# Side chains at the interface between a minibinder and a DUF5318 protein

The target, a DUF5318 domain-containing protein from Actinomycetota: MDYRLLREATLAGVRAGRIPRSDACDAHPELLRAARSYSEKTAEPCPLCGEGLLALVRYVFGPRLPPSGRCVATTGDWERIRRRKGDFTCYVVEVCPDCSWNHLRSRFGVAGCG

The starting design, a 76-residue minibinder: GLMEMIRALFESSPGLSEAEKRELERKVLEIFRRSRDFAEARDAVRRLFRENGLENKAILQIILKEAFQEYREENQ

Predicted complex (target, then binder):
């Protein structure tokens, strides 16, 4: 699933003043820590501040994972997920570490092999 | 979809029955309907989690925000 249309609607709302910037730039401290230390770095500039480069943080949900989901960044992390029984869902979040912009980018299923 | 995101809020919660999860999902939709903005919805959902002994996690806030925006888009 792709959140591009919703992302653009949110950006349009912030730029038009319909959505407070504080609502869009509200990344939780745990998300910011993950963005800095357990993420995929990109060359994409933040769509709001234009100064920071977006980081992609990935959270996996599914059977026998922590209630908070599991943050995954490395091939080893993915191998541990794929070894589990059941179906998993991965959420990809874009985060600006400079202004705290954050938005869902995509969601996809991951089948474990058990 | 909106309902998938709302279900994700409770997917990994220990100690909730399927009936309890569905009731909480309905309450989240009710909160979305009556809230004027995300800050109001966020605060009400935080209270709902506290009342039910549920952990308030960083990723759930992100999922909640996107679910609220999807709700607003579908109801405009």
């Amino acid at each position: 699933m792709d959140y591009r249309l919703l992302r653009e609607a949110t950006l349009a709302g912030v730029r038009a003043g319909r959505i407070p910037r504080s609502d869009a730039c509200d990344a939780h401290p745990e998300l910011l820590r993950a963005a800095r230390s357990y993420s995929e770095k990109t060359a994409e500039p933040c769509p709001l501040c234009g100064e920071g480069l977006l980081a992609l943080v990935r959270y996996v949900f599914g059977p026998r994972l922590p209630p908070s989901g599991r943050c995954v960044a490395t091939t080893g992390d993915w191998e541990r997920i794929r070894r589990r029984k059941g179906d998993f869902t991965c959420y990809v979040v874009e985060v600006c570490p400079d202004c705290s912009w954050n938005h869902l980018r995509s969601r996809f299923g991951v089948a474990g092999c058990g | 979809g909106l309902m998938e995101m709302i279900r994700a809020l409770f997917e990994s919660s220990p100690g909730l029955s399927e009936a309890e999860k569905r009731e909480l999902e309905r309450k989240v939709l009710e909160i979305f309907r009556r809230s004027r903005d995300f800050a109001e919805a966020r605060d009400a959902v935080r209270r709902l989690f506290r009342e039910n002994g549920l952990e308030n996690k960083a990723i759930l806030q992100i999922i909640l925000k996107e679910a609220f925006q999807e709700y607003r888009e579908e109801n405009q």

In the starting model, the binder's fourth helix supplied most of the interface. Its I59, I62 and I63 lay on a hydrophobic surface formed largely by target strand residues Y59, F61, Y91, V93 and L104. Its K65 and E66 met a polar patch comprising target D23, D26, N102 and H103. Nearby, binder loops rested against target P67 and S68.

All structures and binding outcomes here were computed, and none was measured. Each round compared a variant with the template, the best design up to that point.

## The loops facing target P67 and S68

Round 1 tested A39R+K57E. Binder A39, in helix 3, grazed target D23, while K57, in the loop before helix 4, lay against target S68. Predicted binding was preserved, and the template stayed. R39 and E57 kept the same contacts as their predecessors. Tolerance of the charge reversal suggested that position 57 did not need a positive charge.

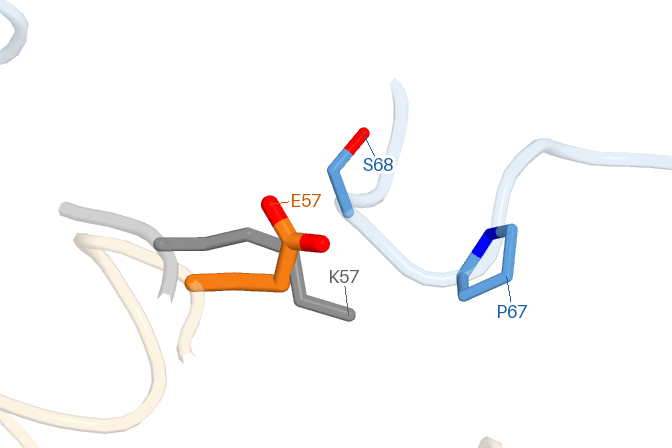
K57E beside target P67 and S68, with the old side chain in gray, the new one in orange and target residues in blue. These views use one predicted model apiece and draw its polar contacts as dashes; the text goes by what most predictions agree on, which may be fewer bonds.

Round 2 made S12D, replacing a loop serine that touched target P67. The mutation left the binder about as sticky as before in the prediction and was not kept. D12 reached target F61 as well as P67, but a small, charged group probably had little to gain from an aromatic neighbor.

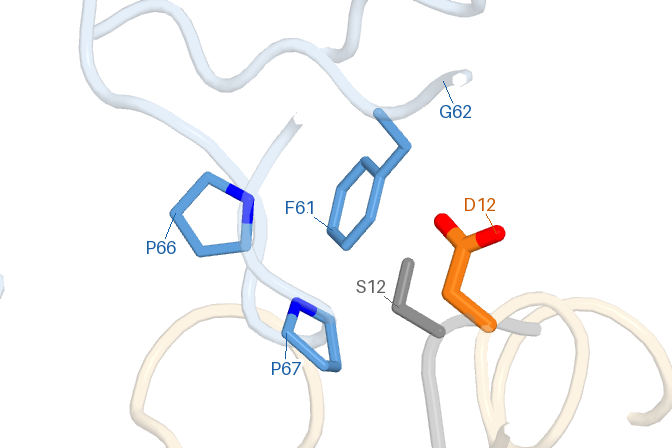
S12D with target F61, G62, P66 and P67.

Round 3 replaced the same serine beside target P67 through S12W. The mutant showed enhanced predicted binding and became the template. W12 spread across target F61, G62 and P63. Its broad indole ring likely buried both aromatic surface and the backbone left accessible by glycine, which neither serine nor aspartate could cover as well.

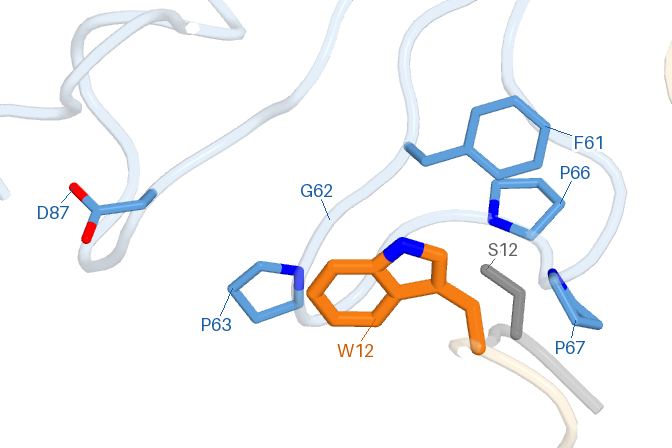
S12W with target F61, G62, P63 and P67.

## Helix 4 and the neighboring loops

Round 4 introduced E66W in helix 4, where the glutamate hydrogen-bonded to target H103 and lay against H103 and L104. Judged against the template, the variant's modelled hold was looser, and it was set aside. The binder shifted, W66 retained only the L104 contact, and binder K65 lost a hydrogen bond to target N102. The added bulk apparently could not make up for the disrupted polar contacts.

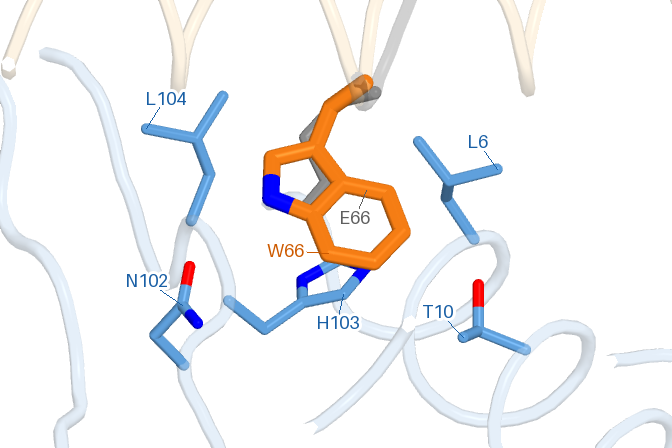
E66W among target L6, N102, H103 and L104.

Round 5 tested K57S, shortening the lysine that rested on target S68. After this mutation, the binder showed a predicted gain in affinity, and K57S joined S12W in the template. S57 still touched S68, while binder W12 exchanged target P63 for T89. These contacts did not clearly explain the gain, although a short polar residue may have suited the loop better than a long, flexible one.

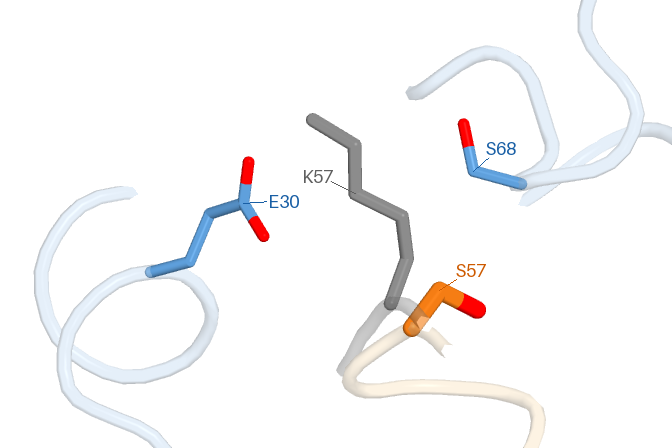
K57S near target E30 and S68.

Round 6 made W12E, removing the ring that covered target F61, G62 and T89. Predicted binding was severely impaired, so W12 stayed. E12 touched only F61. The likely costs were lost surface burial and the partial removal of water from a carboxylate next to a nonpolar ring.

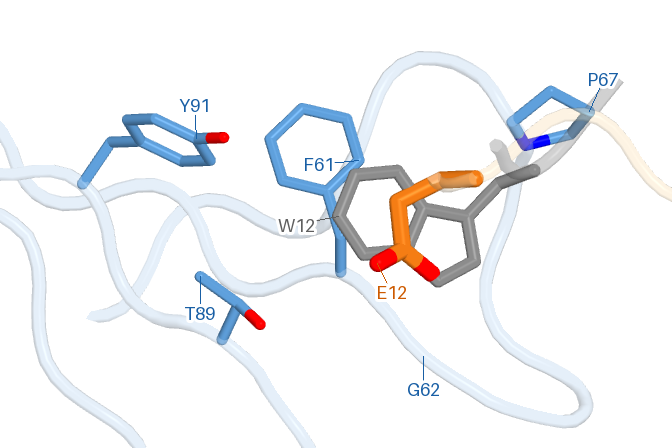
W12E with target F61, G62, T89 and Y91.

## The hydrophobic surface and its rim

Round 7 introduced A58K at the start of helix 4, where alanine sat against target H28. This rendered the binder less sticky in the prediction, and it was dropped. Yet K58 contacted target H28, E30, L31 and Y59 and formed a salt bridge with E30. Confining and desolvating a lysine may have cost more than those contacts returned. Binder L60 also lost a contact with target F61.

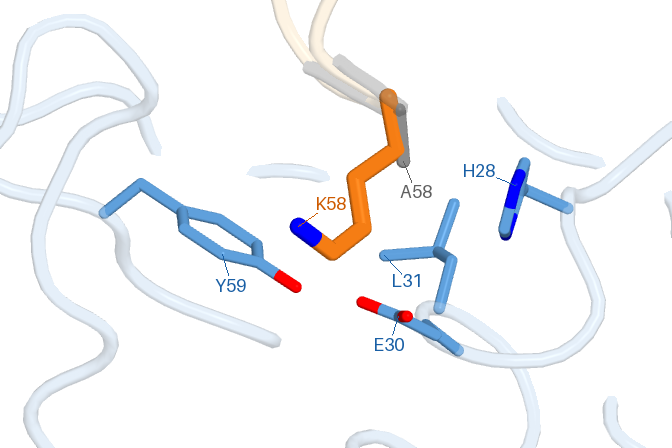
A58K among target H28, E30, L31 and Y59.

Round 8 tested I62Y, changing an isoleucine seated on target V93 and L104. The mutant's predicted binding was greatly diminished, and the template stood. No reliable bound arrangement emerged, so the tyrosine's contacts could not be assigned. Plausibly, the space was too tight for a large, rigid ring with a polar tip.

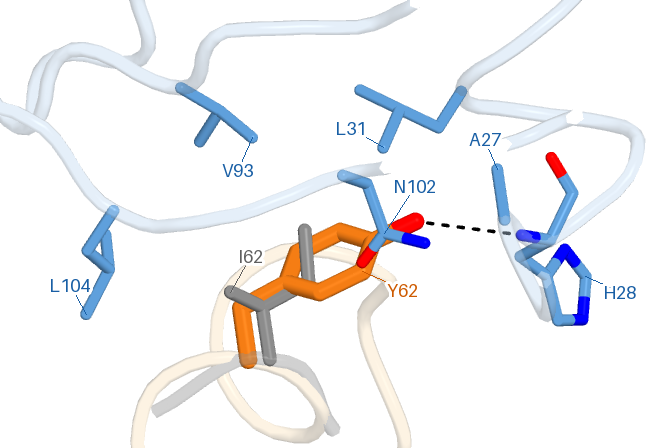
I62Y with target L31, V93, N102 and L104.

Round 9 made W12L at the tryptophan lying over target F61, G62 and T89. Compared with the template, this variant had a looser predicted hold and was not retained. L12 reached only F61, and binder P14 parted from target P67. Hydrophobicity alone therefore seemed insufficient at position 12 without the reach of the indole.

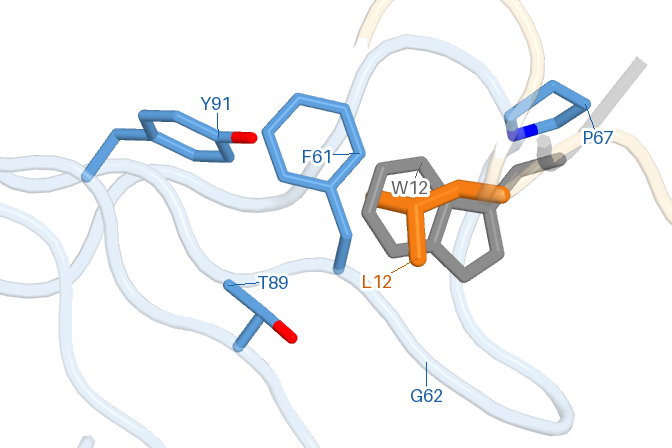
W12L with target F61, G62, P67 and T89.

Round 10 combined W12E+I59L. Binder W12 had covered target F61, G62 and T89, and binder I59 had touched target Y59 and F61. The pair brought a large loss in predicted affinity and was discarded. E12 kept only F61, while L59 added target Y91 to the isoleucine's contacts. Because W12E alone had already caused a large loss, the result said little about I59L.

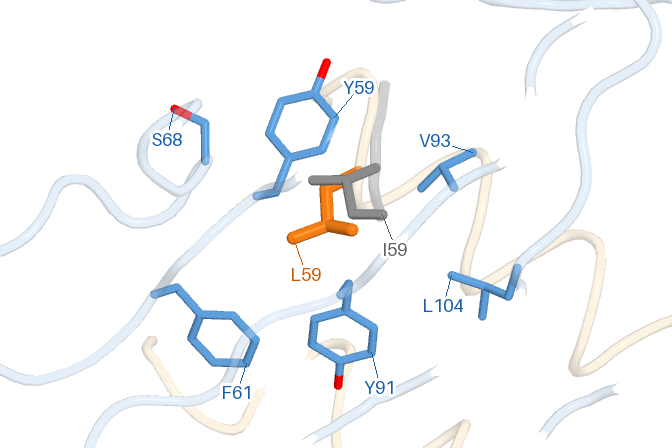
I59L among target Y59, F61 and Y91.

Round 11 tested I59Y, again changing the isoleucine against target Y59 and F61. Computed binding was strongly impaired, and isoleucine stayed. The new tyrosine touched both residues and target Y91, but binder L60 lost target F61. The ring may have crowded its aromatic neighbors and kept the helix from seating well, despite touching more of the target.

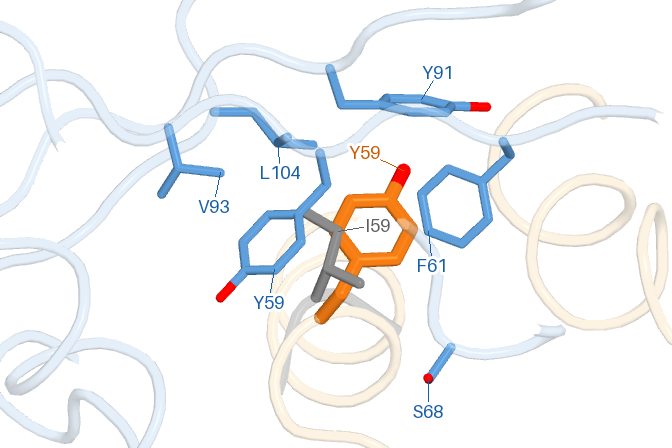
Binder mutation I59Y among target Y59, F61, Y91 and V93.

Round 12 introduced I63Y+Q69V in helix 4, where I63 rested on target Y91 and Q69 on target L6. The pair made the modelled binder far less sticky, and neither mutation was kept. Y63 hydrogen-bonded to target Y3 and touched Y91 and L104, while V69 met target I19. Elsewhere, binder E11 replaced E4 in a salt bridge with target R107, and binder K65 lost its bond to the target D23 backbone. Extra bulk at position 63 could have driven this rearrangement, but the two mutations were not separated.

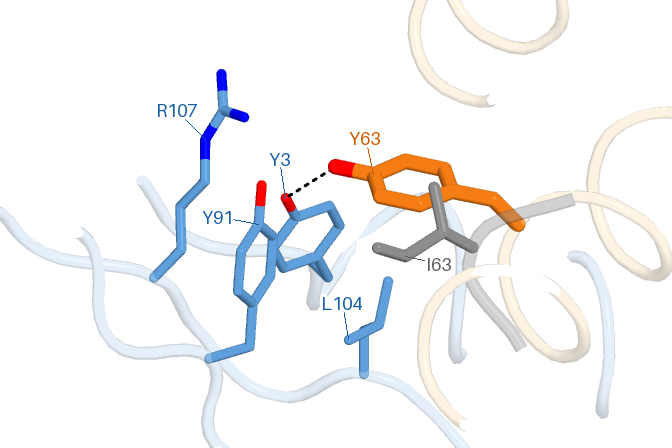
I63Y with target Y3, Y91, L104 and R107.

## The polar patch and the contacts around target F61 and Y91

Round 13 tested L60F+K65S. Binder L60 leaned on target F61, while K65 formed a salt bridge with target D26 and hydrogen bonds to N102 and the D23 backbone. Predicted binding of the double mutant was sharply diminished, leaving the template unchanged. The binder docked differently, with F60 finding no consistent partner and S65 bonding to target Y3. Loss of the lysine's polar network was a plausible cause, though L60F may have contributed.

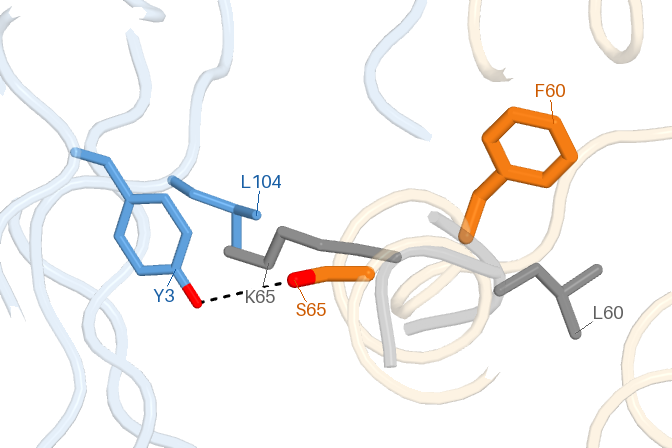
L60F+K65S with target Y3 and L104, showing the old binder laid onto the new pose.

Round 14 made W12P, replacing the indole over target F61, G62 and T89. Against the template, the variant's computed hold was looser, so tryptophan remained. P12 touched target F61 and P67, but binder P14 lost P67 and binder L60 lost F61. Proline probably covered too little surface, and its constrained backbone may also have altered the loop.

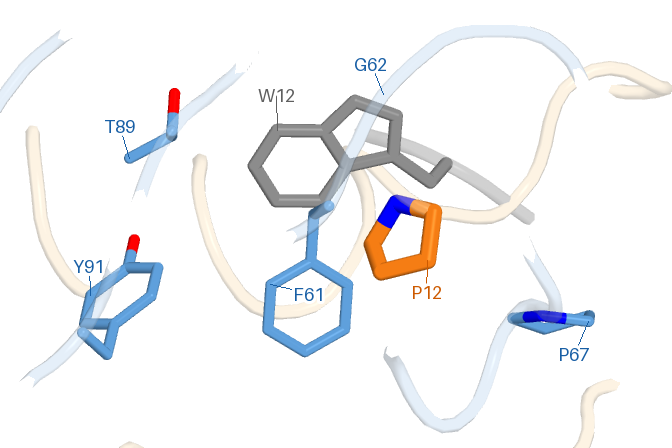
W12P with target F61, G62, P67 and T89.

Round 15 trimmed two side chains through S57G+I63V. Binder S57 had contacted target S68, and I63 had contacted target Y91. The variant showed a loss in predicted affinity and was set aside. G57 only brushed S68, and V63 scarcely reached target Y91 and L104. Thinner packing at either site, or greater loop flexibility from glycine, could have been responsible.

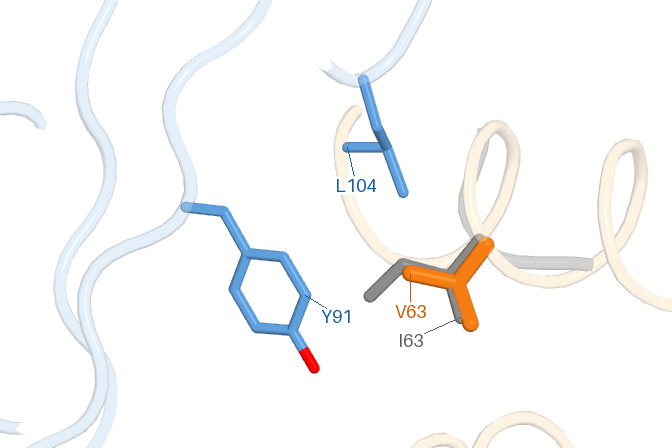
I63V beside target Y91 and L104.

Round 16 tested K65R at the lysine linking target D23, D26 and N102. Binding was predicted to be impaired, and lysine was retained. R65 kept those links and added hydrogen bonds to the backbones of target A24 and N102, so its contacts did not explain the loss. Fitting the larger guanidinium group may have disturbed the helix, whose L60 lost touch with target F61.

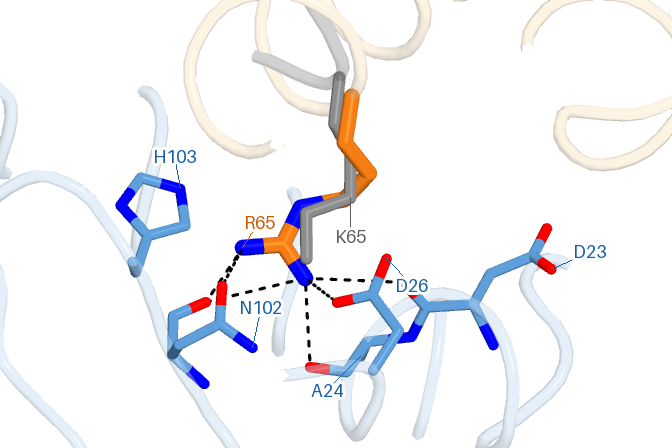
K65R among target D23, A24, D26 and N102.

## The center and edges of the interface

Round 17 introduced N56L+I62V. Binder loop residue N56 had no persistent target contact, whereas I62 sat on target V93 and L104. Together the mutations rendered the binder stickier in the prediction, and both entered the template. V62 kept the same partners, and L56 still had none. The backbone of binder F38 gained a hydrogen bond to target D23, although binder D37 also brought a like charge near that aspartate. Valine may have let the binder settle closer, or leucine may have reshaped the loop, but neither was tested alone.

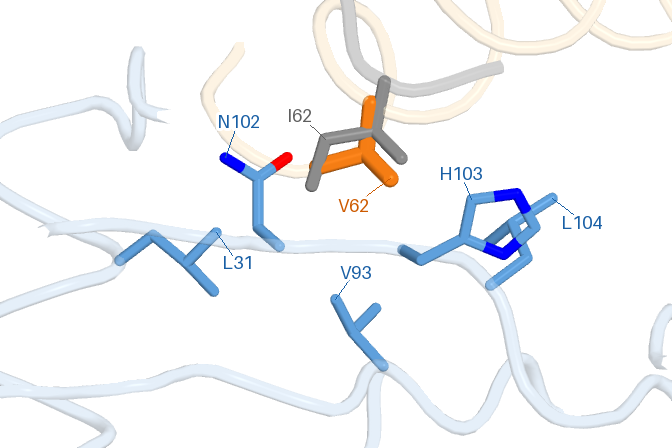
I62V with target L31, V93 and L104.

Round 18 made S13E at a loop serine that lacked any lasting contact with the target. The mutant's predicted binding was preserved, and the template did not change. E13 reached target P67, but this peripheral contact probably buried too little to matter.

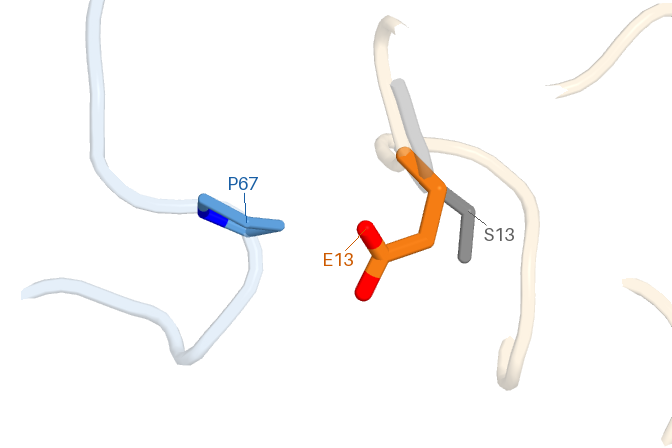
S13E beside target P67.

Round 19 tested A39I, enlarging the helix 3 alanine that grazed target D23. Judged against the template, its modelled hold was neither firmer nor looser, and alanine stayed. I39 touched target S22 and hydrogen-bonded through its backbone to D23. Meanwhile, binder R42 lost a salt bridge with target D26, and K65 lost its bond to the target D23 backbone. The gains and losses appeared to cancel.

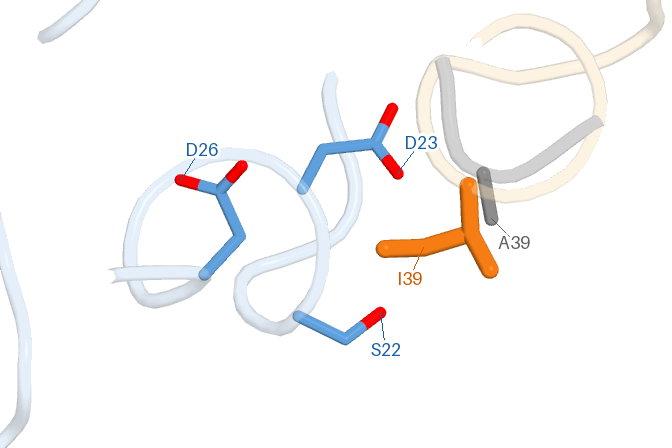
A39I with target S22, D23 and D26.

## What the target wants from a binder

The best design of the series carried S12W+N56L+K57S+I62V: GLMEMIRALFEWSPGLSEAEKRELERKVLEIFRRSRDFAEARDAVRRLFRENGLELSAILQVILKEAFQEYREENQ

It ranked far above the starting design in predicted binding, and its interface was modelled with confidence.

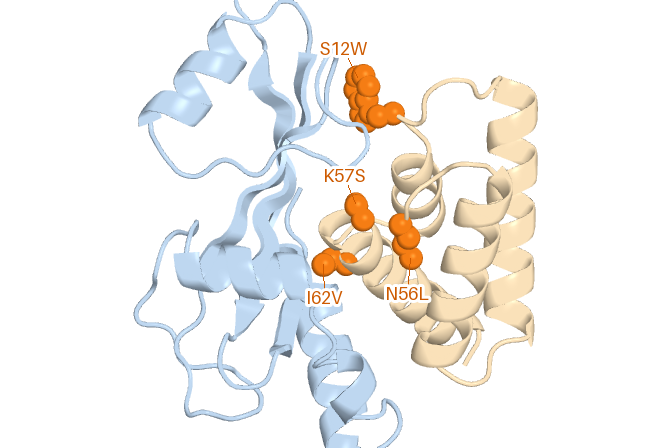
The whole final complex, with the target in pale blue, the binder in pale orange and side chains that differ from the start as orange spheres.

The predictions favored compact aliphatic side chains along helix 4: I59 against target Y59 and F61, V62 against target V93 and L104, and I63 against target Y91. Every variant with tyrosine at one of these positions fared much worse, although the one at position 63 carried a second mutation. Smaller was not always better, since valine appeared in a favored pair at position 62, with L56, and in a disfavored pair at position 63.

At the rim, the predictions favored a broad aromatic at binder position 12, where tryptophan covered target F61 and the adjoining loop better than any small, acidic or aliphatic residue tried. They also favored small residues at the entry to helix 4. Alanine outranked lysine at position 58, and so did serine at position 57, where it hydrogen-bonded to the target S68 backbone in the final model.

At the polar patch, the preferred partners were binder K65, joining target D26, N102 and nearby backbone, and binder E66, bonding to target H103. Arginine at 65 and tryptophan at 66 were substitutions to avoid, whereas positions 13 and 39 tolerated the changes tried without benefit. Across the site, predicted binding seemed to depend more on a side chain's fit than on how many neighbors it touched.